User: A tyrosine sits on one of the target's strands, near a methionine and a charged pair. The target is a DUF4019 domain-containing protein from a Xanthomonadales bacterium, perhaps just one domain of it.

Target: MVQPLPAAAPPVVVVKVEPPVATALVKRFAAAYSAGDGSQFDEVLADGLQGPVLEQMRTRIASASMRYLEVGEMQWLDGAANLQAQASVRETFVPQGGKRAETRVGQMRWAFQLENGQPKIAGLEFRAN

Starting minibinder: QEITAEELIEKFAALLKQNFPPDDPDYKKNKKILEEAEKHPEKYTVVGVLKLIQEAQKAILKK

Modelled complex:
């Protein structure tokens, strides 16, 4: 049986990360962090991405007993070669061996990039309030 | 202003609503837990509600 060619579906060409995809990446970043899932956390990050914020977050994935990262409204930043976003965040976590939750609030910034056609977080900054 | 168990229960409710359709078995399971927590928030600690949130986040990641 010869299948007819699709009439109207050209391949979707993704040439840069757009806000809806970036929003989904940040949601998955926050969910993976909150769940303590280091494997899923690393999957949304560009290969070789490093920095002090990521090291702190990886340490809390490895050692904190509970964590929850809330991400506020995304604000899109103009003028960058790659899409960037900023949002207020609140992190609530319980240190290893602790019985009290600690809270940090601040601004988080993400840069987004395609890596072999895959959308990734390619930059991460945090500034405490 | 430290976060309270009541505030976290509200966030748990929002998390479920935002991430699961109403007919999802994970939503139905967690909705029962949420309703108990809303009825009896005095029985829950901050750490206890954070654990509920963590389990819901694991379910979200499986999607």
């Amino acid at each position: 049986m010869v299948q007819p060619l699709p009439a109207a579906a050209p391949p979707v060409v993704v040439v840069k990360v757009e806000p809806p995809v970036a929003t989904a990446l940040v949601k998955r970043f926050a969910a993976a962090y909150s769940a303590g899932d280091g494997s899923q956390f690393d999957e949304v990050l560009a290969d070789g991405l490093q920095g002090p914020v990521l090291e702190q977050m990886r340490t809390r994935i490895a050692s904190a007993s509970m964590r929850y990262l809330e991400v506020g409204e995304m604000q899109w930043l103009d003028g960058a070669a790659n899409l960037q976003a900023q949002a207020s965040v609140r992190e609530t976590f319980v240190p290893q061996g602790g019985k009290r939750a600690e809270t940090r609030v601040g601004q988080m910034r993400w840069a987004f990039q395609l890596e072999n056609g895959q959308p990734k977080i390619a930059g991460l900054e945090f500034r405490a309030n | 202003q430290e976060i309270t168990a009541e505030e976290l229960i509200e966030k748990f409710a929002a998390l479920l609503k935002q991430n699961f359709p109403p007919d999802d078995p994970d939503y139905k399971k967690n909705k029962k837990i949420l309703e108990e927590a809303e009825k009896h928030p005095e029985k829950y600690t901050v750490v206890g509600v954070l654990k509920l949130i963590q389990e819901a986040q694991k379910a979200i990641l499986k999607k």

How does the binder meet that tyrosine?

Expert: Its first and third helices both touch it, at target Y68. The first also faces target E70 and R90, while the third covers M66 and the helical stretch from R28 to A35. All structures here are modeled, so every binding effect is a prediction. Each round is compared with the baseline, the best design up to then.

User: Binder I53 rests on target Y68. With I53V, does binding go up, down or stay flat?

Expert: Down, as predicted. Valine still touches Y68, but probably fills the space less well. Binder L61 also loses its backbone hydrogen bond to target R28.

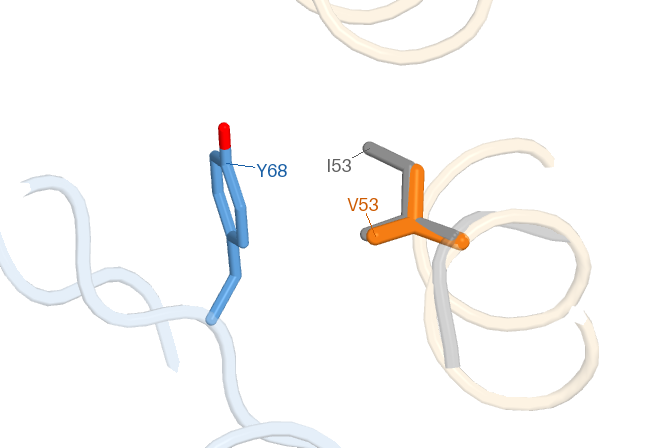
I53V beside target Y68, with the old side chain gray, the new one orange and target residues blue. Only one of the repeated predictions is pictured each time, with dashes for its possible hydrogen bonds; the text follows the consensus of the predictions, so the two can differ.

User: Binder K58 grazes target A35. Which binds more tightly, K58I or the baseline?

Expert: Neither; they are predicted to be equivalent. Isoleucine sits more fully against A35, to no evident benefit.

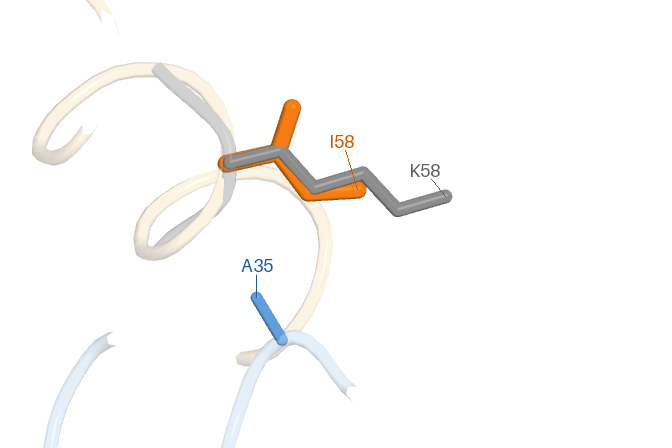
K58I beside target A35.

User: Binder K11 touches target Y68 and forms a salt bridge with E70, near the like charge of R90. Is K11R a poorer binder?

Expert: No, it is predicted to be better, and becomes the baseline. Arginine keeps the salt bridge and lies against R90 instead of Y68, although binder E7 loses its bridge to R90. The broad, flat guanidinium group may suit this charged pair.

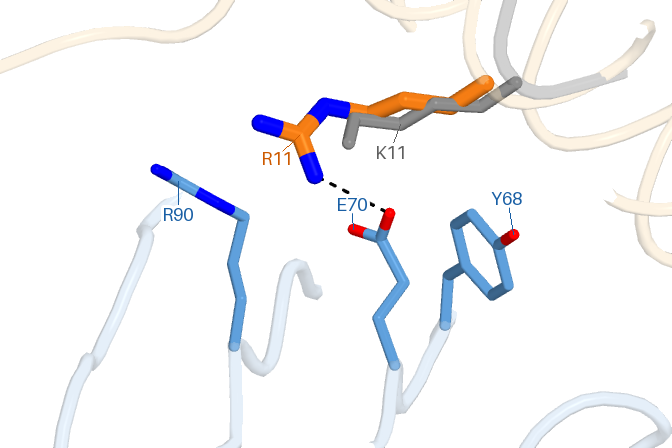
K11R with target Y68, E70 and R90.

User: Binder Q1, in a loop, brushes target T103. Up, down or flat for Q1N?

Expert: Flat, in the prediction. Asparagine is just as peripheral.

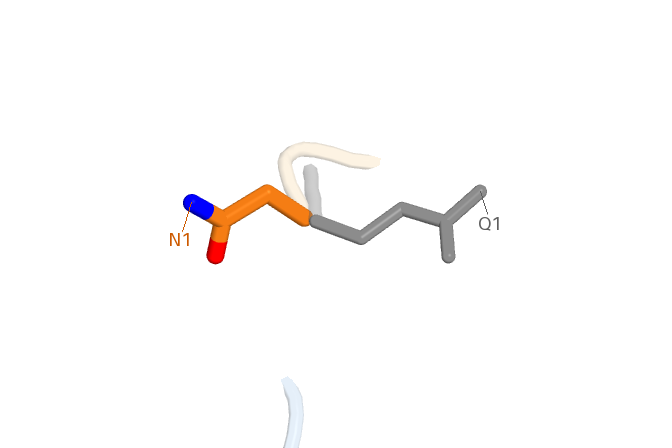
Q1N, with no target residue close enough to draw.

User: Binder L50 touches target M66, Y68 and T92; Q54 touches M66 and hydrogen-bonds to A35's backbone; Q57 covers A31, S34 and A35. Does L50R/Q54R/Q57A or the baseline bind more tightly?

Expert: The baseline, by a wide predicted margin. R50 hydrogen-bonds to target S65's backbone but leaves Y68 and T92, R54 only skims the target, and A57 keeps its neighbors. Losing leucine's nonpolar packing is a plausible cause, though no mutation is isolated.

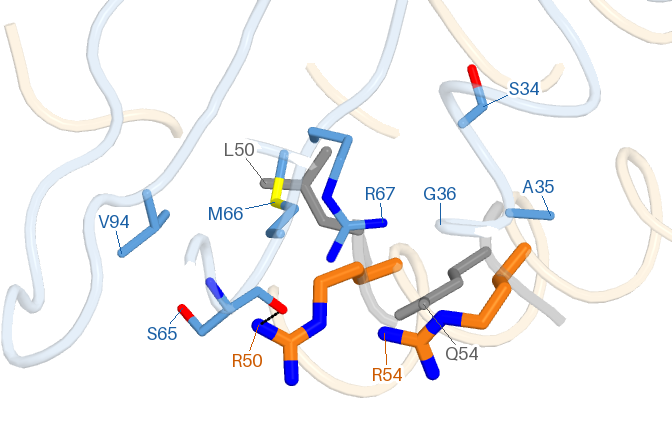
L50R and Q54R near target S34, A35, S65 and M66.

User: Binder E2 pairs with target R100, R11 pairs with E70, and L15 grazes Y68. Is E2R/R11D/L15H poorer?

Expert: Yes, it is predicted to be far poorer, with no reliable placement on the target. Reversing both charges may turn attraction into repulsion.

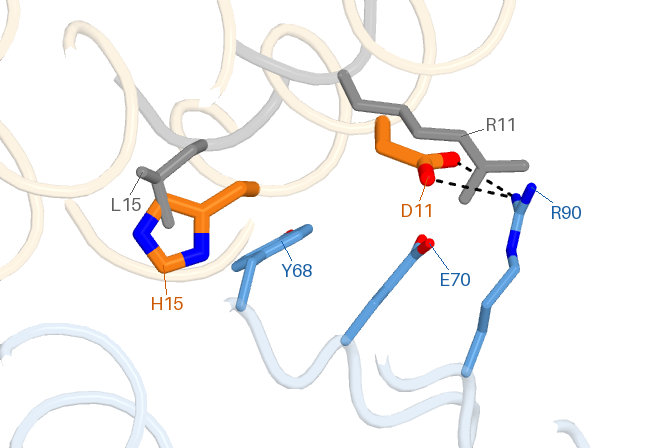
R11D and L15H with target Y68, E70 and R90.

User: Binder V46 just reaches target A101. Which way does V46M move binding?

Expert: Down, the models say. Methionine spreads across target V94, R100 and A101, so the contacts don't explain the loss.

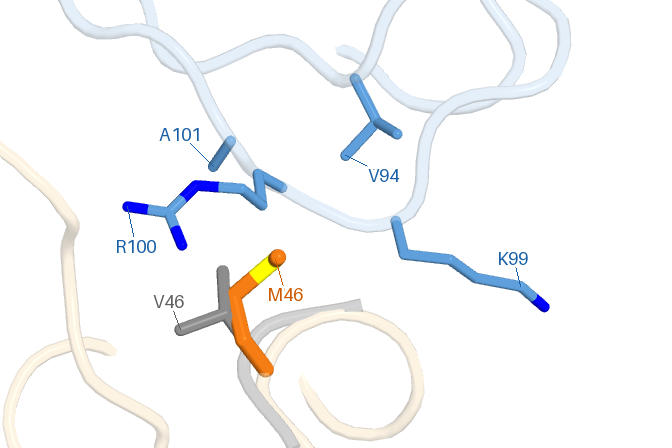
V46M with target V94, K99, R100 and A101.

User: Binder R11 bridges to target E70, V47 skims M66, V94 and K99, and I53 touches Y68. Which is tighter, R11Q/V47E/I53K or the baseline?

Expert: The baseline is predicted to be far tighter, and the variant has no dependable docking arrangement. It removes a salt-bridging charge and makes two nonpolar positions charged; any of these could matter.

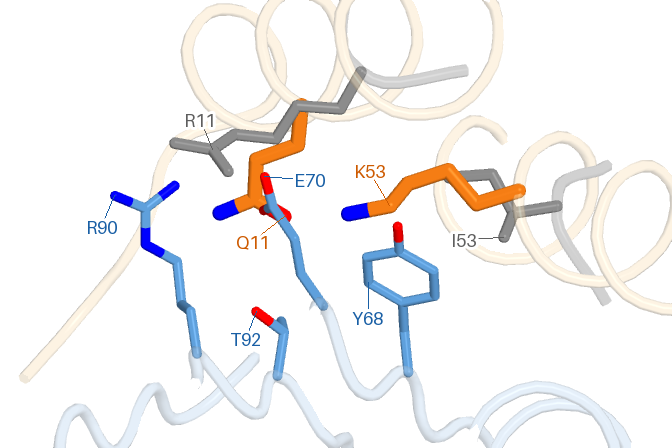
R11Q and I53K with target Y68, E70, R90 and T92.

User: Binder L8 leans on target Y68. Is L8Y a poorer binder?

Expert: Yes, poorer by prediction. Tyrosine keeps Y68 and adds a hydrogen bond to target T92, but binder R11 comes away from target R90. The larger ring may disturb that neighboring fit.

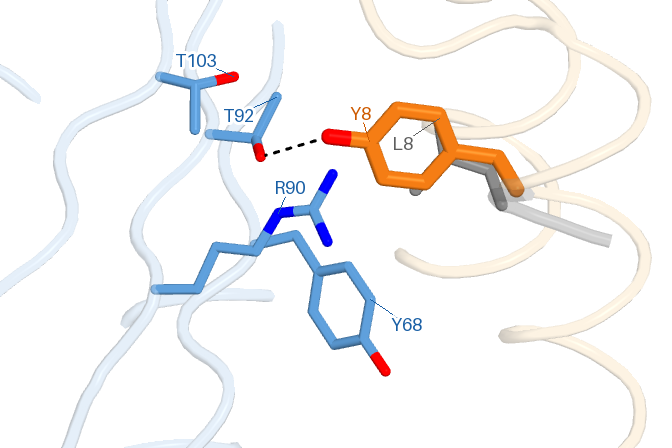
L8Y with target Y68, R90, T92 and T103.

User: Back to binder K58, at the fringe of target A35. Up, down or flat for K58R?

Expert: Predicted flat. Arginine also makes only glancing contact, suggesting that this position contributes little.

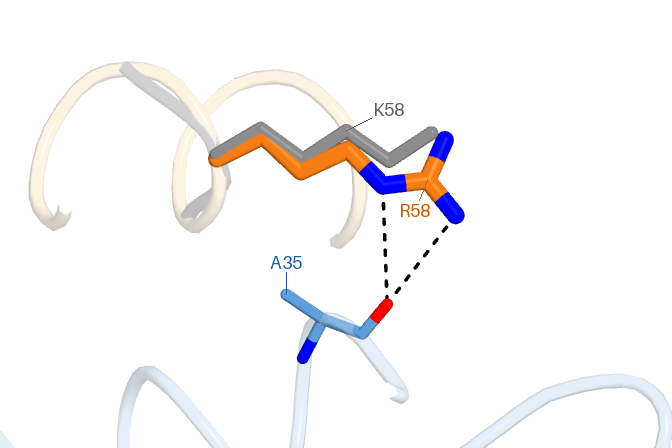
K58R beside target A35.

User: Binder R11 lies against target E70 and R90. Does R11E or the baseline bind more tightly?

Expert: The baseline, with a large computed advantage. Glutamate hydrogen-bonds to target Y68 but puts negative charge beside E70. Repulsion in place of a salt bridge probably outweighs the new bond.

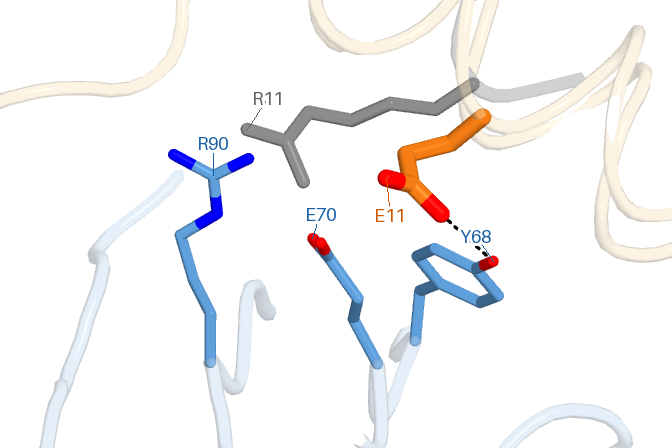
R11E with target Y68, E70 and R90.

User: Is R11H, at that same contact with target E70, poorer than the baseline?

Expert: Yes, far poorer in the prediction, which finds no convincing complex. Histidine is shorter and mostly neutral, so it is unlikely to sustain the salt bridge.

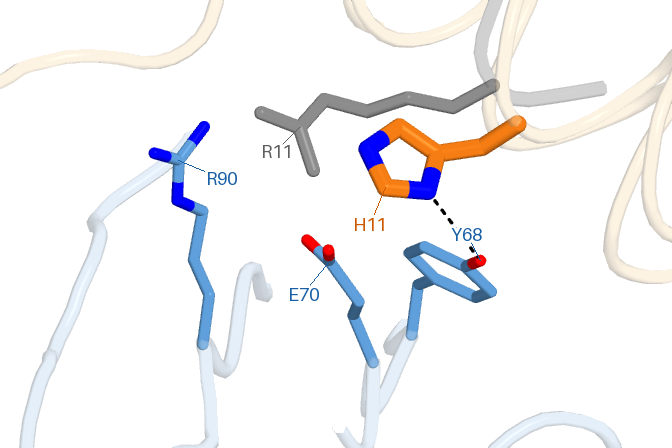
R11H with target Y68, E70 and R90.

User: Binder L8 and L50 both contact target Y68, and Q57 covers A31, S34 and A35. Which way does L8P/L50F/Q57L go?

Expert: Sharply down, as modeled. P8 makes no stable contact, F50 keeps leucine's partners, and L57 trades target A35 for Y68. Binder R11 also stops packing against target E70. Proline may distort the first helix, but its effect isn't isolated.

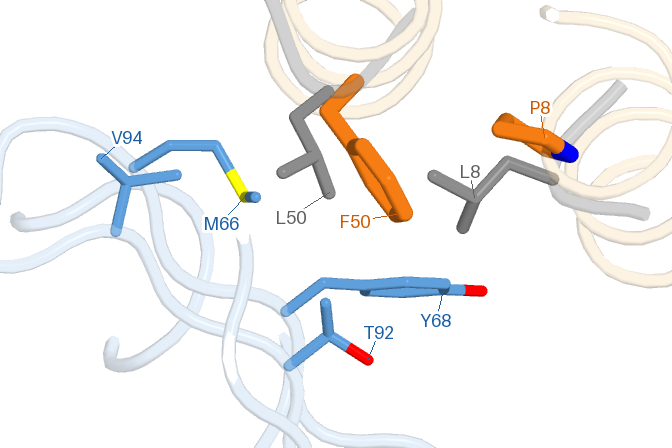
L50F and L8P with target M66, Y68, T92 and V94.

User: Binder E2 pairs with target R100, L15 brushes Y68, and K51 touches M66. Which is tighter, E2R/L15I/K51R or the baseline?

Expert: The baseline is expected to be. I15 gains contact with Y68 and R51 retains M66, but R2 faces R100's like charge. That repulsion may contribute, as may binder L50 slipping off Y68.

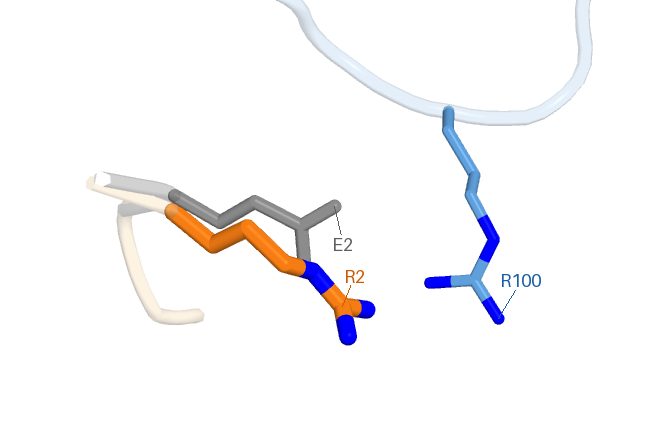
E2R beside target R100.

User: Binder Q57 lies over target A31, S34 and A35. Is Q57S poorer?

Expert: No, it is predicted to bind better and is carried forward. Serine keeps the same partners, though binder L50 loses target Y68. A small side chain may fit this helix face more easily; the earlier alanine came with other mutations, so it cannot test that idea.

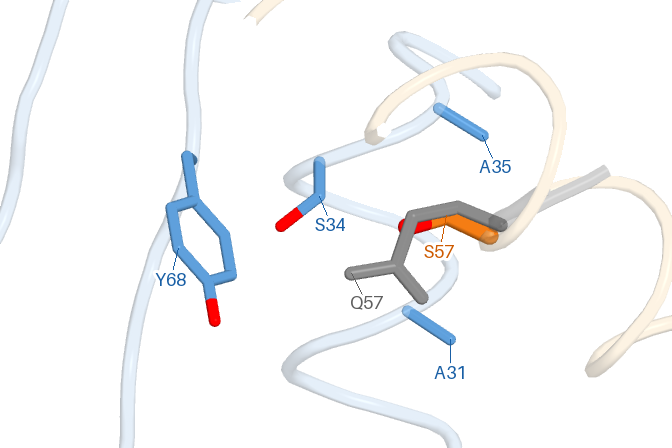
Q57S with target A31, S34, A35 and Y68.

User: Binder L15 grazes target Y68, N19 grazes K27, and Q54 touches A35 and M66. Up, down or flat for L15M/N19Y/Q54R?

Expert: Up, by prediction, making this the new baseline. Y19 settles against K27, M15 still only brushes Y68, and R54 keeps both partners. The ring may add useful packing along the lysine, but no single mutation can take the credit. Q54R also appeared in a much poorer combination.

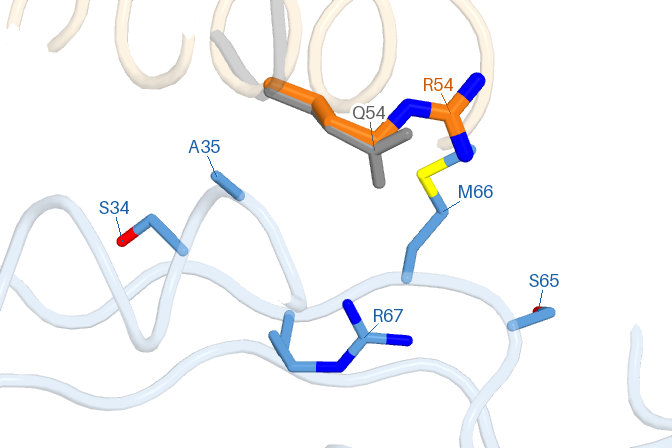
Q54R with target S34, A35, S65, M66 and R67.

User: Which design is best overall?

Expert: The one carrying K11R/L15M/N19Y/Q54R/Q57S. It is predicted to bind far better than the start, with a confidently modeled interface.

Final sequence: QEITAEELIERFAAMLKQYFPPDDPDYKKNKKILEEAEKHPEKYTVVGVLKLIREASKAILKK

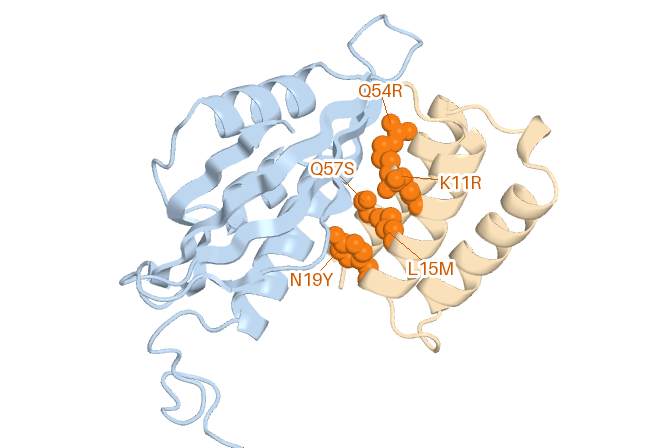
The final complex, with the target pale blue, the binder pale orange and side chains that differ from the start as orange spheres.

User: What does this target want from a binder?

Expert: The predictions favor a long, positive side chain at binder position 11, preferably arginine, paired with target E70. Around target Y68 and M66, they favor the aliphatic set of binder L8, L50 and I53. Against the target's helix, they favor a small serine at binder 57, with L61 covering target R28, A31 and A32. Binder M15, Y19 and R54 are supported only as a group, while positions 1 and 58 tolerate the changes tried.

The models argue against glutamate or histidine at binder 11, shrinking I53 to valine, and enlarging L8 to tyrosine or V46 to methionine. With less certainty, they discourage charge at 50 or 53, proline at 8, and a positive residue facing target R100. Extra contacts alone do not ensure better predicted binding.